The starting design is a 92-residue helical minibinder that lays its second and third helices against transcription elongation factor 1 homolog, covering an acidic helix near the target's C-terminus and the loops beside it. All structures here are computed rather than measured, and every statement about binding comes from a prediction of the interface.

Target sequence: MFEMGRRKSKRKPPTKKKLTGDLDSQFTCPFCNHEKSCDVKMERTRNTGIISCTVCLEEFQTPITYLSEAVDVYSDWIDACEAANQ

Starting binder sequence: GPLLSKEEILETYDDIADEALERMKRLGKHVRTMYRFMQNHVAEKRAQIERMSAAAAEEYVKSVKATLETLVMVAEVKAARMEAAEELARQQ

Computed backbone of the complex, before any changes:
């Protein structure tokens, strides 16, 4: 039996972390379908997000704001792919 | 041959794809472009799977599943943030 609740169960609150930061390494490339193959770089001083696949080398660049996160860059990439299919 | 027939692999694929599409559809208006991309992606990959050997298809389905999971995960985050922003605006 797993007895998780029997120890002293006090955990300090999670320290600040970017939930979407860890998601950056979890993106699957929509072209080659390789897991965890996409790198997202948020160049906030240049207001530019860059996503690329380390396997098939497809890449995409989109403007970002200070509120943007890696998921937004990925979403913009998918939107651009869908627009190109029209 | 492989443990699964091509027909069994396609059935598994269709189940995976249908579930992912339903999850995306339930997210509604915020992710319409991603939903259409996913519909097209599912159909394109199904056609590719039909042309593969059963062994290659079994592995390929796993990779397509990973893409669909990423699409749904990204769409869920996007939809949740947009819904929260709309709720905040309604409280003004």
């Amino acid at each position: 039996m797993f007895e998780m609740g029997r120890r002293k169960s006090k955990r300090k609150p999670p320290t600040k972390k970017k939930l979407t930061g860890d998601l950056d390494s979890q993106f699957t490339c929509p072209f080659c379908n390789h897991e965890k193959s996409c790198d997202v770089k948020m160049e906030r001083t240049r207001n530019t997000g860059i996503i690329s696949c380390t396997v098939c080398l497809e890449e995409f660049q989109t403007p970002i704001t200070y509120l943007s996160e890696a998921v937004d860059v990925y979403s913009d990439w998918i939107d651009a792919c869908e627009a190109a299919n029209q | 041959g492989p443990l699964l027939s091509k027909e069994e692999i396609l059935e598994t694929y269709d189940d995976i794809a249908d579930e992912a599409l339903e999850r995306m559809k339930r997210l509604g208006k915020h992710v319409r472009t991603m939903y259409r991309f996913m519909q097209n992606h599912v159909a394109e990959k199904r056609a590719q799977i039909e042309r593969m050997s059963a062994a290659a298809a079994e592995e390929y389905v796993k990779s397509v599943k990973a893409t669909l999971e990423t699409l749904v995960m990204v769409a869920e985050v996007k939809a949740a943030r947009m819904e929260a922003a709309e709720e905040l605006a309604r409280q003004q």

At the centre, binder Phe37 rests against target Pro30, Ile78, Cys81 and Glu82, while binder Met34, Leu71 and Val74 extend the nonpolar contact around target Tyr74 and Ile78. Binder Arg36, Lys78 and Arg81 form salt bridges with target Glu82, Asp79 and Asp72, respectively. On the loop side, binder His41 and Thr67 hydrogen-bond to target Asn33. This is the first working design, and each step edits the working design as it then stands.

Step 1 puts methionine in place of binder Tyr60, and predicted binding is reduced. The tyrosine, on helix 3, only grazes target Asn33, and the variant cannot be placed reliably on the target. So slight a contact does not explain the loss, though the ring may support the binder's own fold. Tyr60 stays.

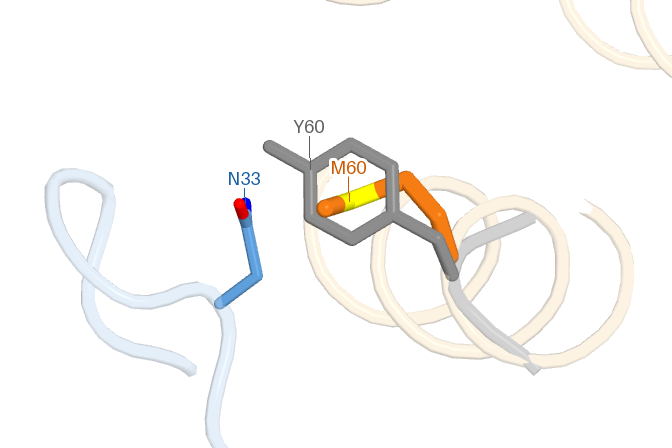
Methionine in place of binder Tyr60 near target Asn33, with the old side chain gray, the new one orange and target residues blue. Only one of the repeated predictions is pictured each time, with dashes for its possible hydrogen bonds; only those that persist from model to model count as bonds in the text.

Step 2, with asparagine in place of binder Phe37 and leucine in place of Ala66, is predicted to weaken binding greatly. No dependable binding arrangement emerges. Asparagine is probably too small and polar to cover the patch around target Pro30 and Ile78, and leucine may crowd the spot where alanine meets target Thr28 and Glu35. Either edit could be responsible, and neither is kept.

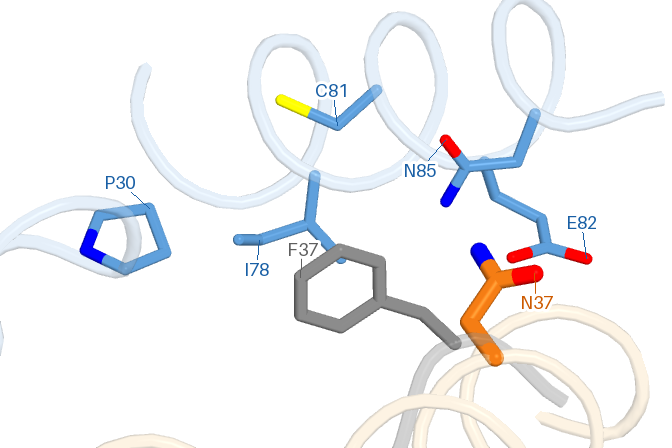
Asparagine in place of binder Phe37, with target Pro30, Ile78, Cys81 and Glu82.

Step 3 tries phenylalanine in place of binder Leu71 and is predicted to weaken binding. From helix 3, leucine touches both Tyr74 and Ile78 of the target, whereas phenylalanine keeps only Tyr74. Contacts also rearrange elsewhere, with hydrogen bonds to target Glu82 and Thr28 among the losses. The rigid ring seems to fit this space less well, and leucine is retained.

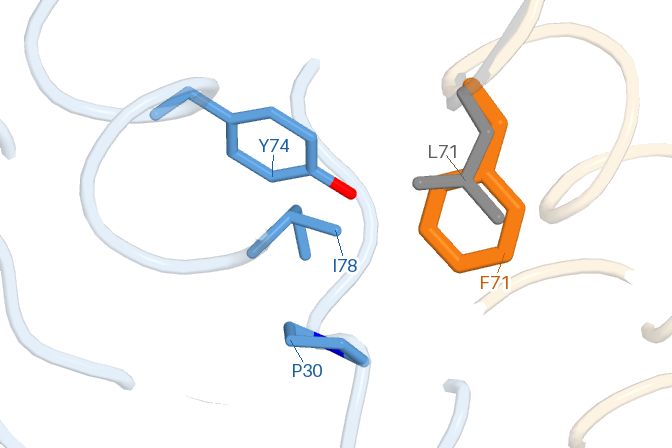
Phenylalanine in place of binder Leu71, beside target Pro30, Tyr74 and Ile78.

In step 4, lysine goes in place of binder Arg81, and predicted binding is greatly improved. Arginine at this helix 3 position pairs with target Asp72, while lysine bridges to both Asp72 and Glu69. A backbone hydrogen bond from binder Ala66 to target Thr28 is lost. A positive charge shared between neighbouring carboxylates plausibly helps, although the contacts alone may not account for so large a gain. Lys81 enters the working design.

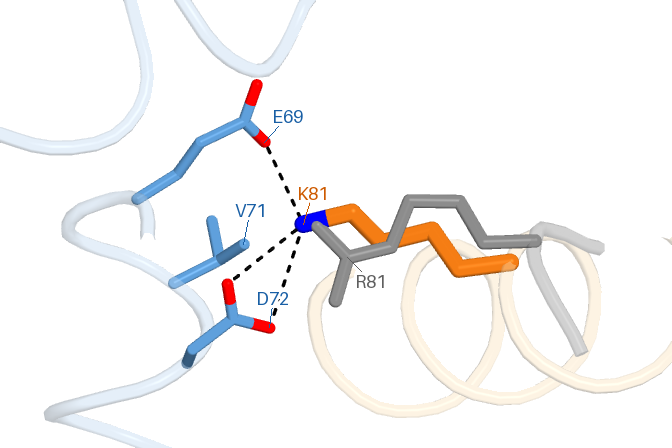
Lysine in place of binder Arg81, with target Glu69, Val71 and Asp72.

Step 5 combines methionine in place of binder Phe37 with glutamate in place of Lys81, and predicted binding is sharply reduced. The variant's position on the target is uncertain. Glutamate would bring a negative charge up to target Glu69 and Asp72, and methionine lacks the flat ring that covers target Pro30 and Ile78. Both are plausible causes, and both edits are dropped.

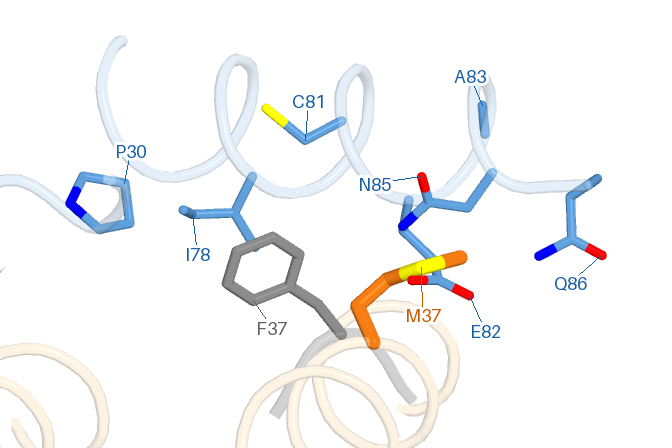
Methionine in place of binder Phe37, with target Pro30, Ile78, Cys81 and Glu82.

Step 6 sets glycine in place of binder His41, which is predicted to weaken binding greatly. The hydrogen bond from this helix 2 side chain to target Asn33 disappears and the binder shifts. Binder Glu44 and Lys45 pick up target Asn33 and Glu35, but binder Phe37 loses its hold on target Cys81 and Glu82. The histidine appears to keep the helix in register, and it stays.

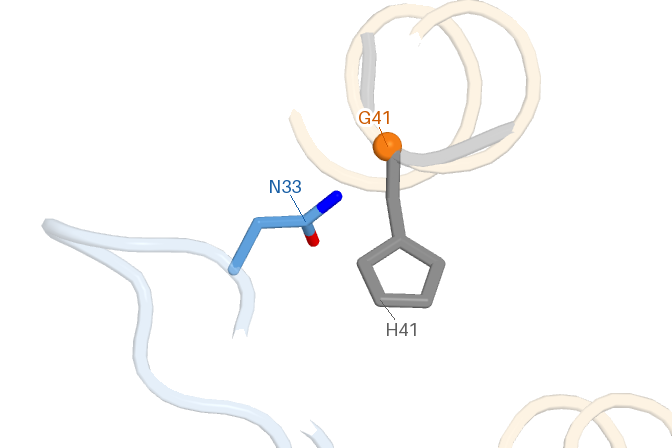
Glycine in place of binder His41, next to target Asn33.

Step 7 sets glycine in place of binder Ser63, and predicted binding is improved. Serine on helix 3 lies against target Asn33, which glycine scarcely reaches. Binder Thr67 gains a hydrogen bond to the backbone of target Cys29, while binder Lys78 loses one to target Ser75. Glycine usually costs helix stability, but here removing the side chain may let the target loop settle more comfortably against the helix. Gly63 is carried forward.

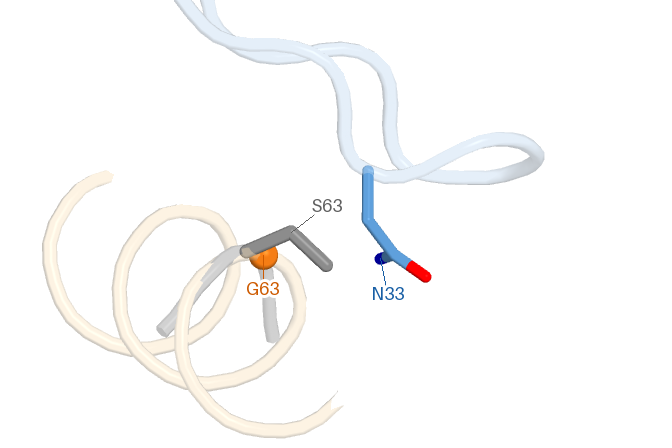
Glycine in place of binder Ser63, next to target Asn33.

With glutamate in place of binder Gly63, step 8 is predicted to weaken binding substantially. The new side chain makes only glancing contact with target Lys36, and the binder moves. New contacts form along the target loops, but binder Phe37 parts from target Cys81 and binder Lys45 from the backbone of target Phe31. Taken with step 7, this suggests that position 63 has little room for a side chain. The working design keeps glycine.

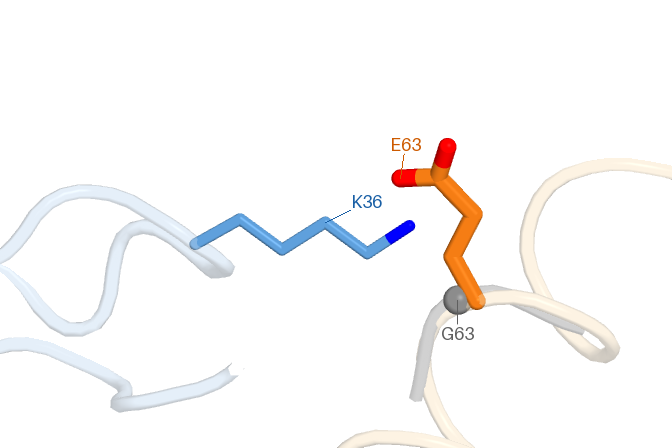
Glutamate in place of binder Gly63, near target Lys36.

Step 9 brings valine in place of binder Phe37 and asparagine in place of His41, and predicted binding is greatly reduced. The complex has no well-defined arrangement. Both side chains are shorter and may fall short of their partners, the nonpolar patch around target Ile78 and target Asn33. Neither residue is a good helix former, either. Their effects cannot be separated, and the pair is discarded.

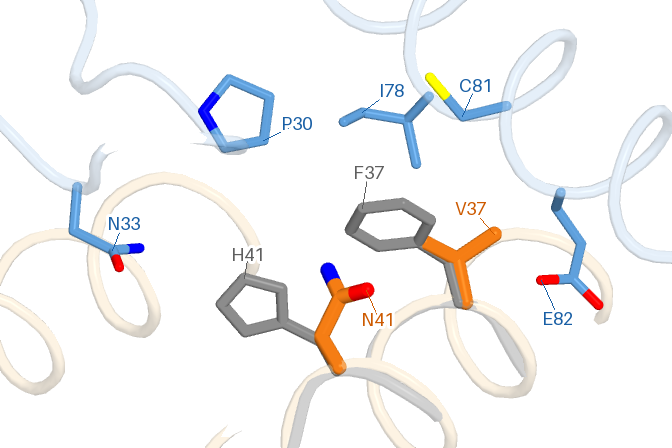
Valine and asparagine in place of binder Phe37 and His41, with target Pro30, Asn33, Ile78, Cys81 and Glu82.

Step 10 brings histidine in place of binder Met34 and asparagine in place of Lys45, which together are predicted to strengthen binding. Both lie on helix 2. Methionine touches only target Ile78, while histidine keeps that contact and hydrogen-bonds to target Ser75 and Asp79, chemistry that suits the polar rim of a nonpolar patch. Asparagine trades lysine's hydrogen bond to the backbone of target Phe31 for one to target Asn33. Binder His41 also gains a bond to the backbone of target Pro30, though binder Thr70 loses one to target Thr28. Neither edit can be credited alone, and both join the working design.

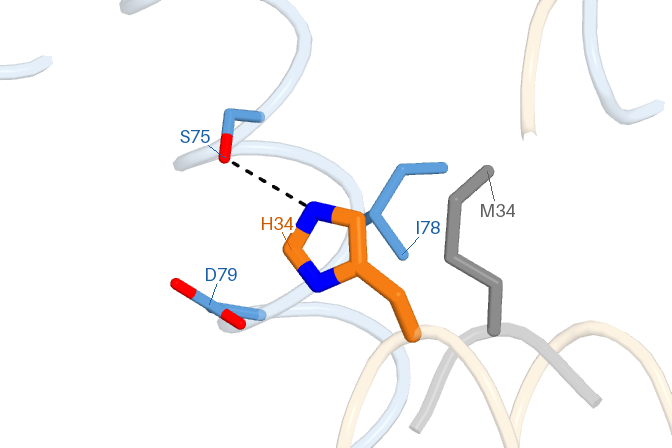
Histidine in place of binder Met34, with target Ser75, Ile78 and Asp79.

In step 11, isoleucine stands in place of binder His34 and arginine in place of Lys81, and predicted binding is reduced. Isoleucine still meets target Ile78 but cannot make the hydrogen bonds to target Ser75 and Asp79. Arginine here reaches both target Glu69 and Asp72, so that pairing is not unique to lysine. The lost hydrogen bonds are a likely cost, but step 4 suggests that arginine may contribute too. His34 and Lys81 remain.

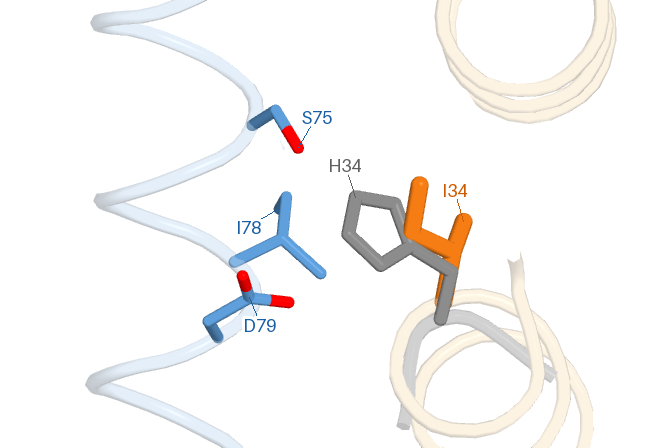
Isoleucine in place of binder His34, with target Ser75, Ile78 and Asp79.

Step 12 puts arginine in place of binder Glu58 and leaves predicted binding about the same. Neither residue keeps up a contact with the target from this part of helix 3, which probably explains why even a charge reversal is tolerated. The edit is not kept.

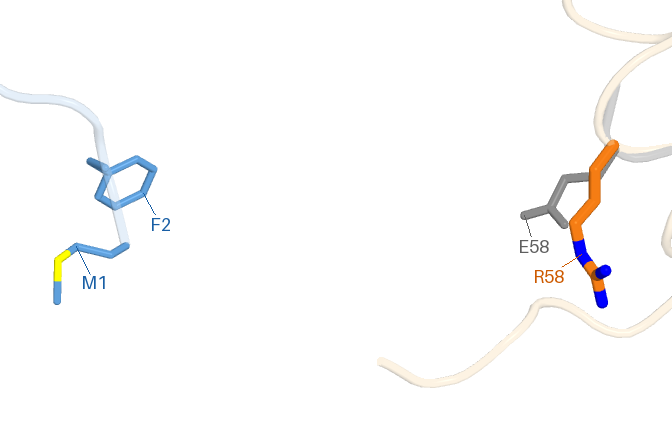
Arginine in place of binder Glu58, with target Met1 and Phe2.

Step 13 pairs asparagine in place of binder Arg36 with tyrosine in place of Glu58, and predicted binding is essentially unchanged. Asparagine still lies against target Glu82 but gives up the salt bridge, while binder position 58 remains off the interface. That bridge therefore looks dispensable in this setting. The working design stays as it is.

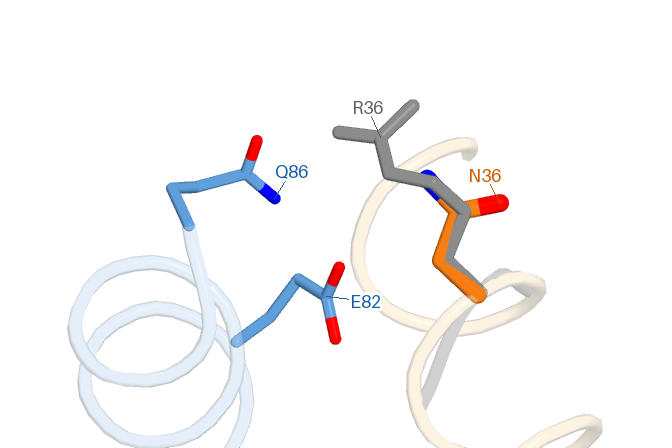
Asparagine in place of binder Arg36, with target Glu82 and Gln86.

Step 14, with tyrosine in place of both binder Leu71 and Lys78, is predicted to weaken binding severely. The variant finds no clear seat on the target. Tyrosine at 71 may be too bulky for the space beside target Ile78, in line with the phenylalanine of step 3, and tyrosine at 78 cannot form the salt bridge to target Asp79. Both edits are set aside.

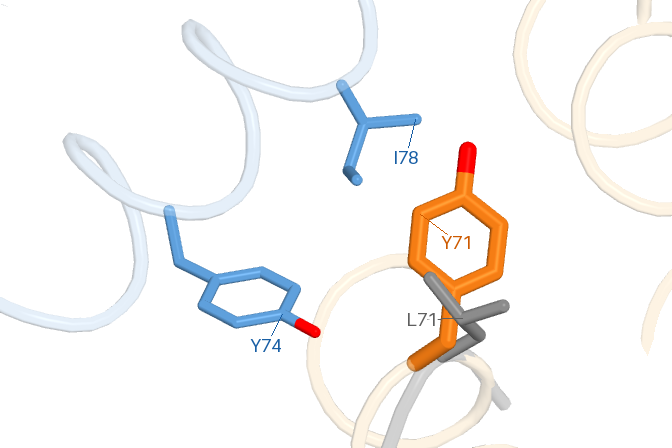
Tyrosine in place of binder Leu71, beside target Tyr74 and Ile78.

Step 15 tries serine in place of binder Thr33, with little change in predicted binding. On helix 2, either residue hydrogen-bonds to target Asp79 and leans on target Glu82, so threonine's methyl group seems to add little. A new backbone hydrogen bond from binder Phe37 to target Glu82 brings no evident benefit. Threonine is retained.

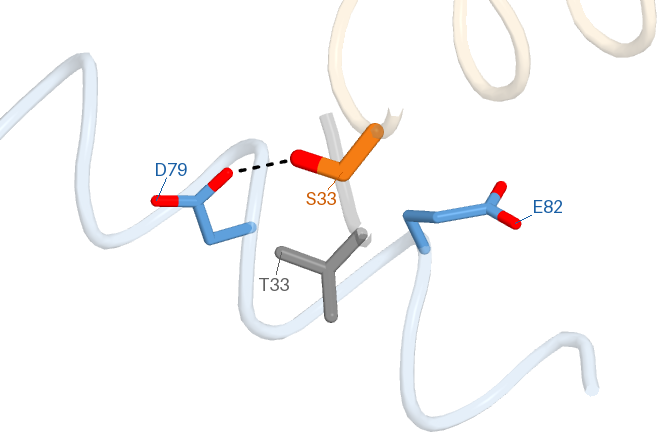
Serine in place of binder Thr33, with target Asp79 and Glu82.

In step 16, tryptophan goes in place of binder Leu4, and predicted binding holds about level. The position is in a loop near the binder's N-terminus, where neither side chain makes lasting contact with the target. Leu4 stays.

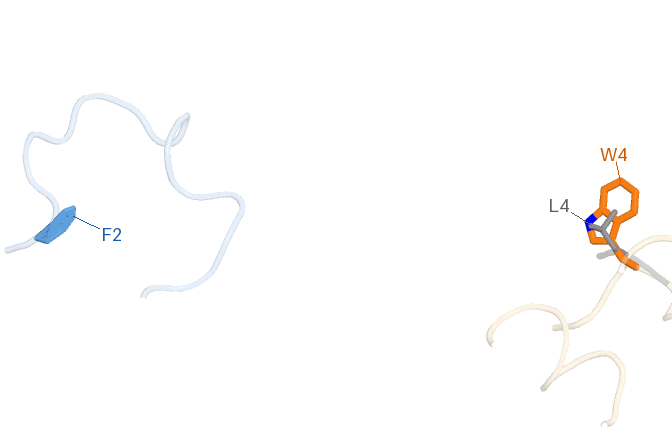
Tryptophan in place of binder Leu4, with target Phe2.

Step 17 combines alanine in place of binder Tyr60 with leucine in place of Val74, and predicted binding is greatly reduced. No trustworthy placement results. Valine nestles against target Val71, Tyr74 and Ser75, where the longer leucine may not fit. Replacing Tyr60 is also unfavorable in step 1, so the loss cannot be assigned to leucine alone. Neither edit is adopted.

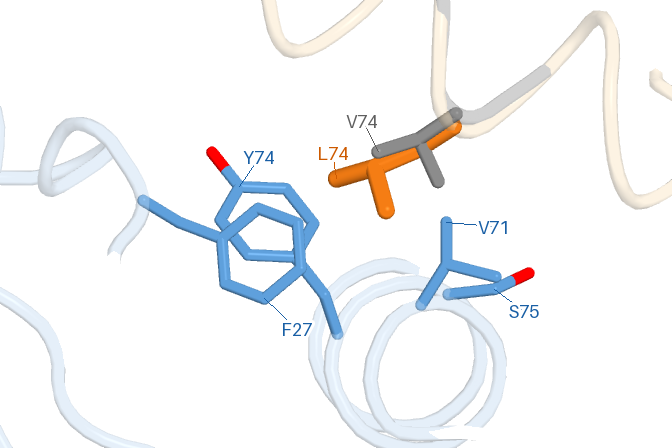
Leucine in place of binder Val74, with target Phe27, Val71, Tyr74 and Ser75.

Step 18 puts phenylalanine in place of binder Leu4, and predicted binding is effectively unchanged. Like leucine and tryptophan, it has no persistent partner on the target, so the aromatic surface apparently goes unused. The working design keeps leucine.

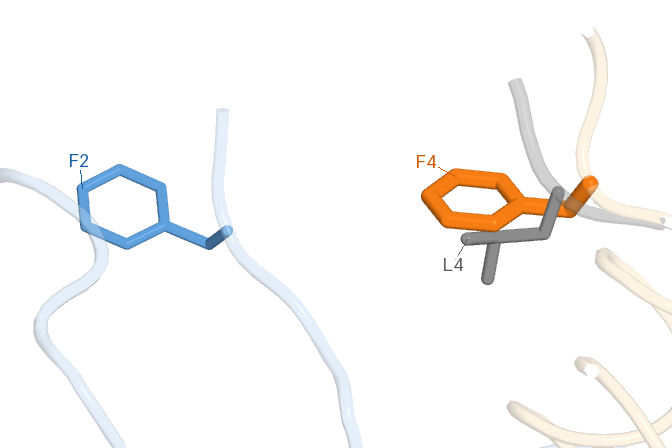
Phenylalanine in place of binder Leu4, with target Phe2.

The best design of the series is the working design from step 10, with histidine in place of Met34, asparagine in place of Lys45, glycine in place of Ser63 and lysine in place of Arg81. Its predicted binding is greatly improved over the start, and its interface is modelled with confidence.

Final binder sequence: GPLLSKEEILETYDDIADEALERMKRLGKHVRTHYRFMQNHVAENRAQIERMSAAAAEEYVKGVKATLETLVMVAEVKAAKMEAAEELARQQ

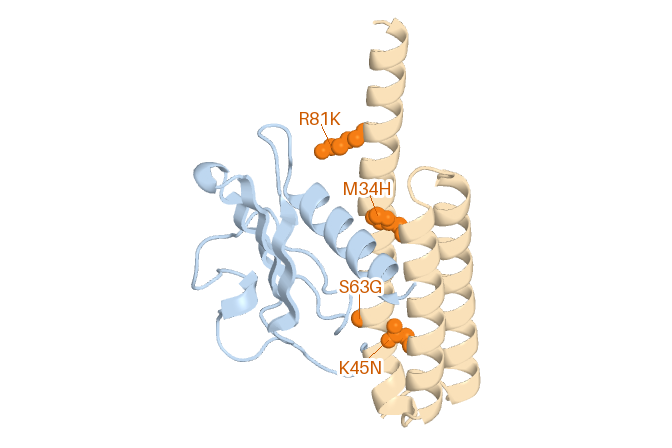
The whole final complex, with the target pale blue, the binder pale orange and the side chains that differ from the start as orange spheres.

Against this target, the predictions favor a closely fitted nonpolar centre: an aromatic ring at binder position 37 over target Pro30, Ile78 and Cys81, with leucine at binder 71 and valine at binder 74. The evidence for 37 and 74 comes only from paired edits and their modelled contacts. Around that centre they favor hydrogen-bonding side chains, with binder His41, Asn45 and Thr67 facing target Asn33 and binder His34 facing target Ser75 and Asp79, although His34 and Asn45 show their benefit only as a pair. The target's acidic residues are best met by positive charge, particularly lysine at binder 81 for target Glu69 and Asp72, and probably binder Lys78 for target Asp79.

On the binder, glycine fares best at 63 and Tyr60 is worth keeping, while positions 4, 33, 36 and 58 tolerate the edits tried without gain. The predictions argue against aromatic bulk at binder 71, a long acidic side chain at 63, the removal of His41 and, less directly, a smaller residue at 37 or a negative charge at 81.